Tuning an antibody against a META domain protein

The target is a META domain-containing protein from Paracoccaceae. Its binding site spans several strands, the neighbouring loops and a short stretch of helix. Every structure and outcome here is computed, and none is measured.

The target sequence: MNRLLVTAVAMATLLPIGAGADEAPLSVWSIVAVSGTATENGAEIAFSADGHASGTSGCNRFSGAVSQQGDVLTLGPLASTRMACPEPLSSQEAAIFALLGQPLRVAVDLTTGSATLTAADGATLALQRRRQ

The starting antibody Fv: VH: EVKLVESGGGLVQPGGSLKLSCAASGITINDYHMSWVRQTPEKRLEWVAYIAKGYDYSYYPDTVKGRFTISRDNAKNSLYLQMSSLRSEDTAMYYCARGGDDPFSHWSMDVWGAGTTVTVSS VL: DIQMTQSPSSLSASLGGKVTITCKASQDIAKFLAWYQHKPGKGPRLLIQYASNLQPDIPSRFTGSGSGRDYSFSISNLEPEDIAIYYCLQVHDGPTFGGGTQLEIK

Numbering runs sequentially along each chain. Binder residues are marked heavy or light, and all others belong to the target. Each step is compared with the parent, the best design so far.

At the start, heavy CDR-H2 lies against target N41, C59 and the stretch from M83 to L89. Heavy CDR-H3 covers the strands around target S54 and R61, while the light chain reaches target D50, S63, A79 and R82.

What comes of heavy Y to A at position 55, heavy Y to V at position 57 and light F to H at position 32? The result is a large predicted loss. In the parent, the two tyrosines share target P86, with heavy Y55 also touching N41 and L89, and heavy Y57 touching C59, A84 and C85. Light F32 meets S63. The variant cannot be placed reliably, but the smaller side chains plausibly leave much of this surface uncovered.

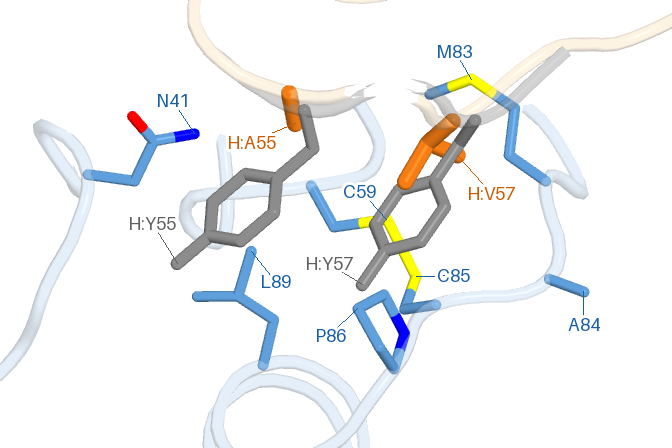
Heavy Y to A at position 55 and Y to V at position 57, laid onto the parent's pose, with old side chains gray, new ones orange and target residues, including N41, P86 and L89, blue. Only one of the repeated predictions is pictured each time, with dashes for its possible hydrogen bonds; the text counts only contacts that most of the models share.

How about heavy Y to F at position 50 with light F to I at position 32? This pair ranks far worse. Heavy Y50, which rests on target M83, loses only a hydroxyl, whereas light F32 gives up its ring beside S63. The ring looks the likelier cause, though the variant has no dependable pose to check.

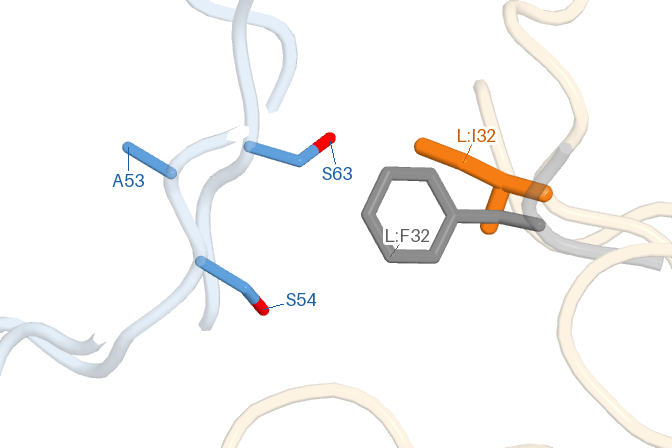
Light F to I at position 32, laid onto the parent's pose near target A53, S54 and S63.

What do heavy P to V at position 103, heavy H to M at position 106 and light K to R at position 31 do? They are expected to hurt badly. The parent hydrogen bonds to target S54 through both heavy H106 and the backbone of heavy P103, and light K31 forms a salt bridge with D50. The new pose is uncertain, but losing a rigid proline and a polar histidine may unsettle CDR-H3.

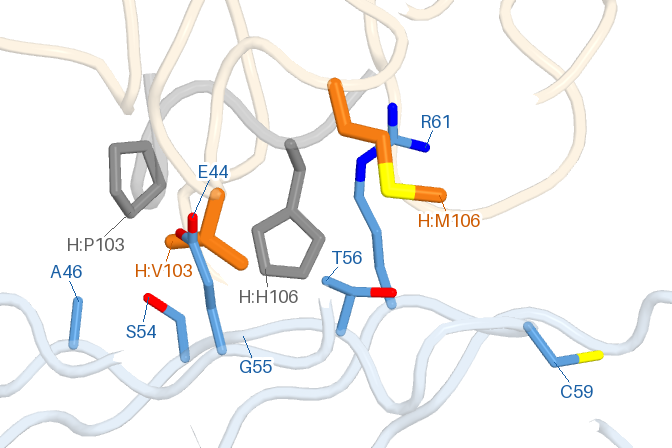
Heavy P to V at position 103 and H to M at position 106, near target A46, S54 and R61.

How does heavy K to S at position 53 fare with heavy W to I at position 107? It ranks worse. Heavy K53 bonds to target N41 through its backbone, which serine could also do, while heavy W107 lies against R61 and T81. Isoleucine may be a poor substitute for a flat ring beside arginine, although no reliable pose confirms this.

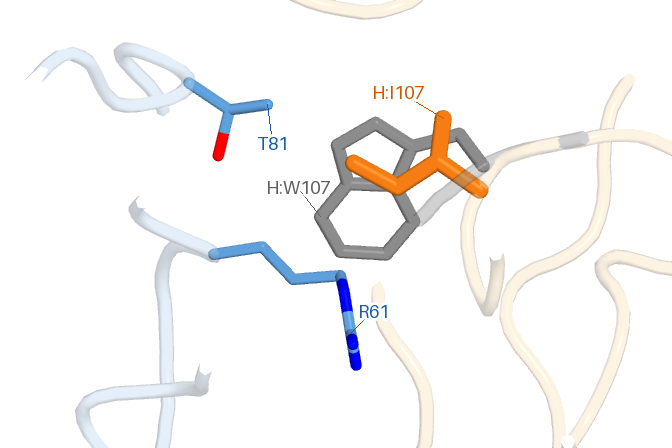
Heavy W to I at position 107, laid onto the parent's pose beside target R61 and T81.

What about heavy K to R at position 53, heavy W to F at position 107 and light H to Y at position 92? This step is a predicted gain, and all three edits carry forward. Heavy R53 adds hydrogen bonds to the backbone of target N41 and G42, and heavy F107 keeps a ring on R61. Light Y92 trades A79 for T81 and R82, bonding to R82 through both backbone and side chain. Light F32 shifts from S63 to S80 and T81. Together, the new contacts seem to outweigh a lost salt bridge between light D93 and target R82.

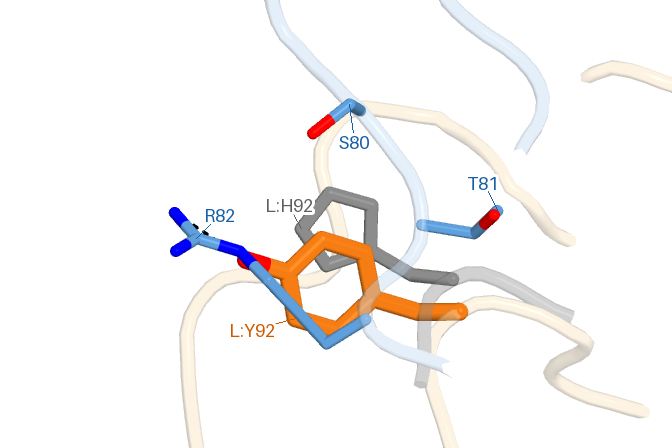
Light H to Y at position 92 near target S80, T81 and R82, with the old binder laid onto the new pose.

What follows from heavy H to Q at position 106 and light Y to F at position 92? The prediction is a large loss. Heavy H106 touches target R61 in the parent, and phenylalanine lacks the hydroxyl that light Y92 can offer R82. That bond may matter, but with no trustworthy pose, neither edit can be singled out.

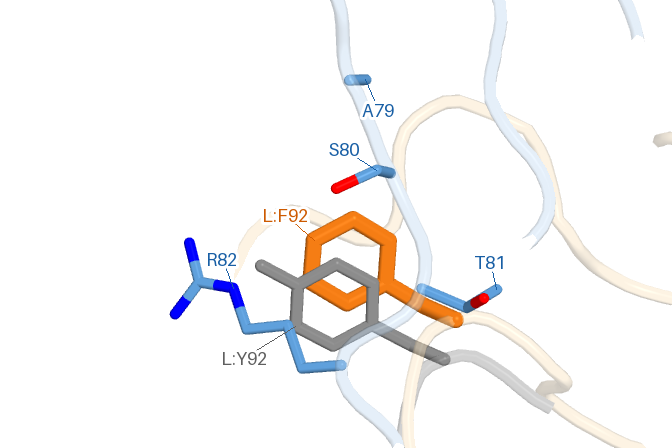
Light Y to F at position 92, beside target A79 through R82.

How do heavy A to F at position 52 and light A to L at position 30 compare with the parent? They rank better, and both stay. Heavy A52 has no steady contact, whereas the new ring reaches target C59, P86 and L89. Light L30 settles against A79, which alanine only grazes. Both edits probably bury more nonpolar surface.

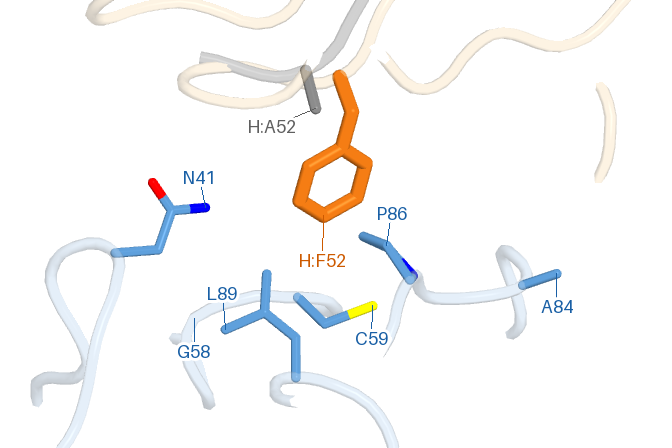
Heavy A to F at position 52, with target C59, P86 and L89.

What happens with heavy G to W at position 99 and heavy H to Q at position 106? The pair is expected to help and joins the parent. Heavy H106 by now only skims the target, but glutamine bonds to the backbone of G55, rests against R61 and bonds to it through its own backbone. Heavy W99 brushes R61, where glycine has no steady contact, and heavy F104 gains F47 and A53. The same glutamine appears in an earlier losing pair, so its effect may depend on its company, or light F92 may explain that loss.

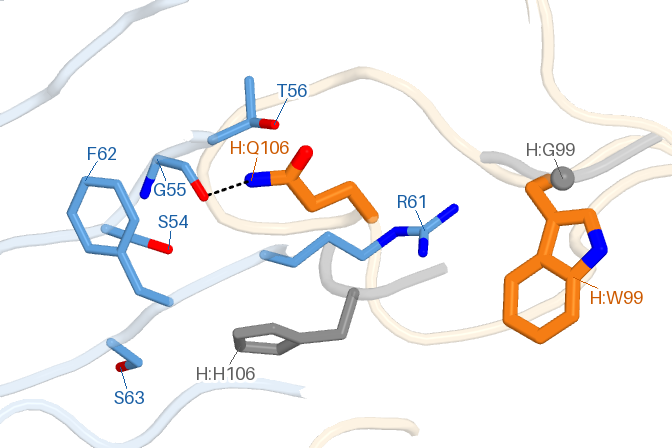
Heavy G to W at position 99 and H to Q at position 106, near target G55 and R61.

Where do light Y to W at position 50 and light D to E at position 93 lead? The ranking is about level, so the parent stands. Either ring touches target S63, and either acid only grazes R82, with glutamate also brushing M83. Similar chemistry appears to do a similar job.

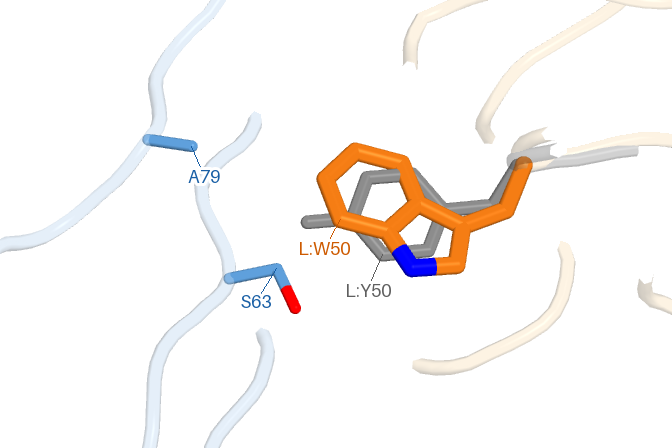
Light Y to W at position 50, near target S63 and A79.

What is the effect of heavy Y to E at position 55 and heavy F to Y at position 104? The design ranks far worse. Heavy Y55 bonds to target E40 and covers N41, P86 and L89, while glutamate hardly reaches N41 and may be repelled by E40. Heavy F104 nestles among L26, A46, F47, H52, A53 and S54, yet tyrosine holds no steady contact. Perhaps that niche cannot accommodate a hydroxyl.

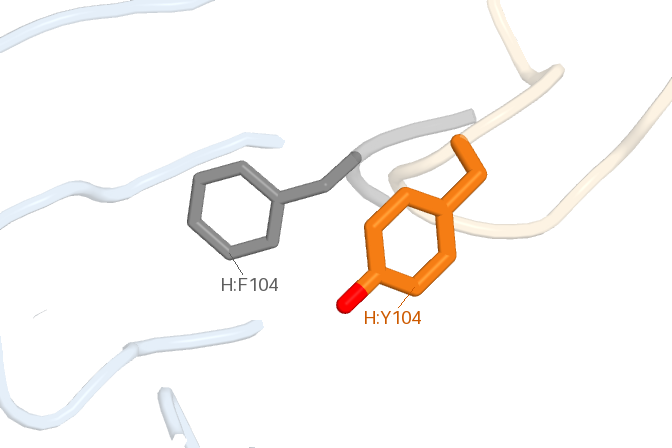
Heavy F to Y at position 104, with the old binder laid onto the new pose.

How about heavy G to R at position 54 with light P to F at position 95? They bring a predicted gain and are both kept. Light F95 reaches target M83, where proline has no steady contact, and aromatic rings generally pair well with methionine. Heavy R54 only brushes N41, as glycine does, so the contacts do not explain any contribution from it.

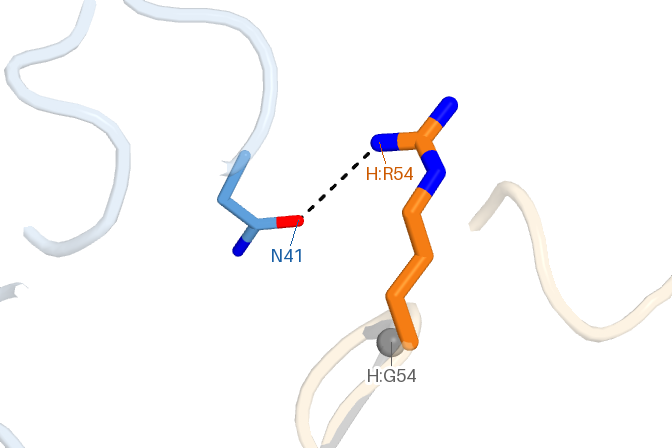
Heavy G to R at position 54, beside target N41.

What comes of heavy P to E at position 103 and light D to A at position 93? These edits are expected to hurt. Heavy P103 sits against target E44 and A46 and makes a backbone bond to S54. Glutamate exchanges all that for L26, possibly because it loosens the loop or avoids the negative charge of E44. Light A93 also drops the aspartate's contact with R82.

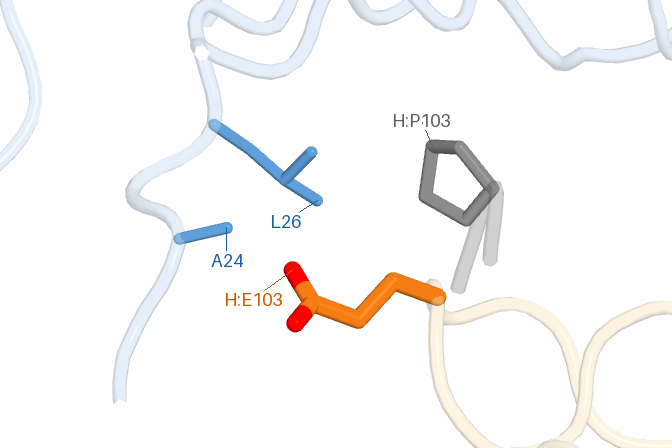
Heavy P to E at position 103 near target A24 and L26, with the old binder laid onto the new pose.

What does Y to F at position 50 do when made in both the heavy and light chains? The prediction is essentially unchanged, and the parent stays. The heavy ring still meets target M83 and the light ring S63, though the heavy hydroxyl's bond to R61 disappears. Both hydroxyls seem dispensable here, which points tentatively to light I32 as the trouble in the second step.

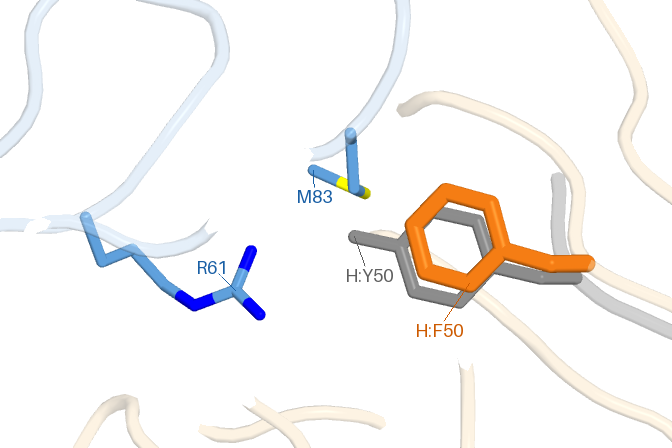
Heavy Y to F at position 50, with target R61 and M83.

How do heavy F to H at position 52 and light Y to H at position 92 fare? They rank worse. Heavy H52 keeps target C59 and bonds to the backbone of A84, but gives up M83, P86 and L89. Light H92 keeps the backbone pairing with R82, trading its other bond there for one to the backbone of S80. The new polar contacts apparently fail to repay the lost nonpolar ones.

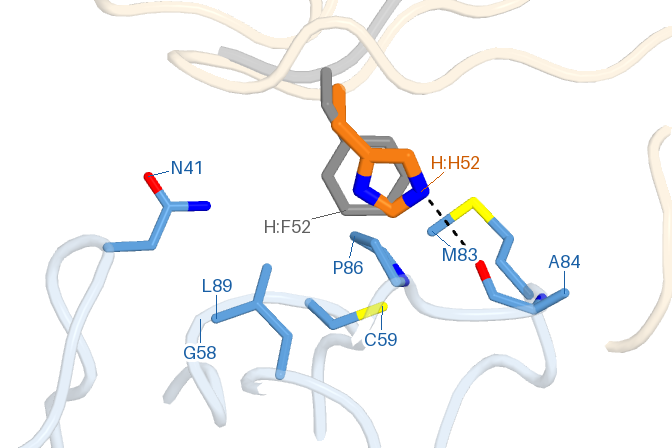
Heavy F to H at position 52, among target C59, M83, A84, P86 and L89.

What about heavy F to Q at position 52 with heavy F to L at position 107? The predicted loss is large. Heavy Q52 merely skims target N41, G58 and C59, leaving M83, P86 and L89, while heavy L107 retains R61 but loses F62. This fits a preference for large nonpolar rings at both positions, though neither edit is tested alone.

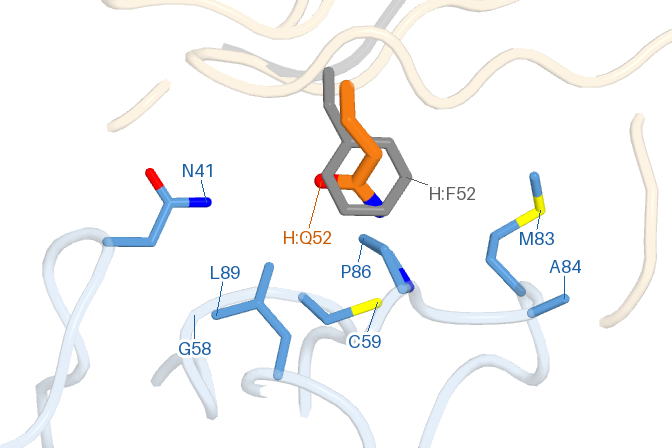
Heavy F to Q at position 52, among target N41, G58, C59, P86 and L89.

The best design comes from the eleventh step and ranks far better than the start, with a confidently predicted interface. It carries heavy F52, R53, R54, W99, Q106 and F107, plus light L30, Y92 and F95.

Its sequence: VH: EVKLVESGGGLVQPGGSLKLSCAASGITINDYHMSWVRQTPEKRLEWVAYIFRRYDYSYYPDTVKGRFTISRDNAKNSLYLQMSSLRSEDTAMYYCARWGDDPFSQFSMDVWGAGTTVTVSS VL: DIQMTQSPSSLSASLGGKVTITCKASQDILKFLAWYQHKPGKGPRLLIQYASNLQPDIPSRFTGSGSGRDYSFSISNLEPEDIAIYYCLQVYDGFTFGGGTQLEIK

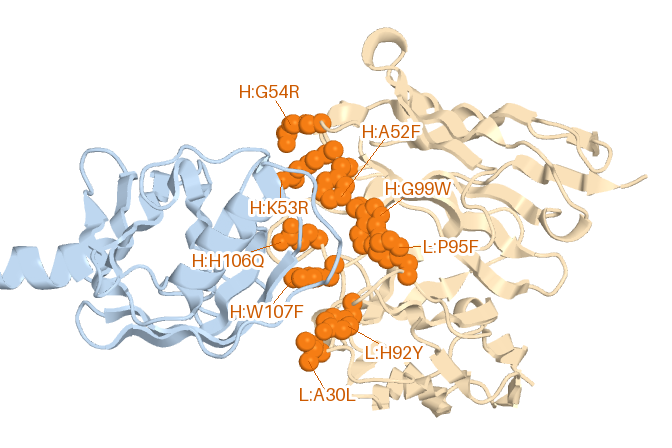
The whole final complex, with the target pale blue, the binder pale orange and side chains that differ from the start as orange spheres.

The predictions favor aromatic cover over the target's patch of C59, M83, P86 and L89, supplied by heavy F52, Y55 and Y57, a ring at heavy position 50, and light F95. Along the strands, they favor rigid heavy P103, nonpolar heavy F104, and a ring at heavy position 107 against target R61. Light L30 and F32 provide nonpolar cover around target A79. Polar groups seem most useful where heavy R53 and Q106 reach the target's backbone and light Y92 meets R82, while light position 50 accepts any of the three rings tried.

Because the edits come in groups, these individual preferences remain inferences. The predictions argue against small or polar replacements for heavy F52, shrinking heavy Y55 and Y57, placing acids near target E40 and E44, adding a hydroxyl to heavy F104, and swapping the rings at heavy position 107 or light position 32 for branched side chains.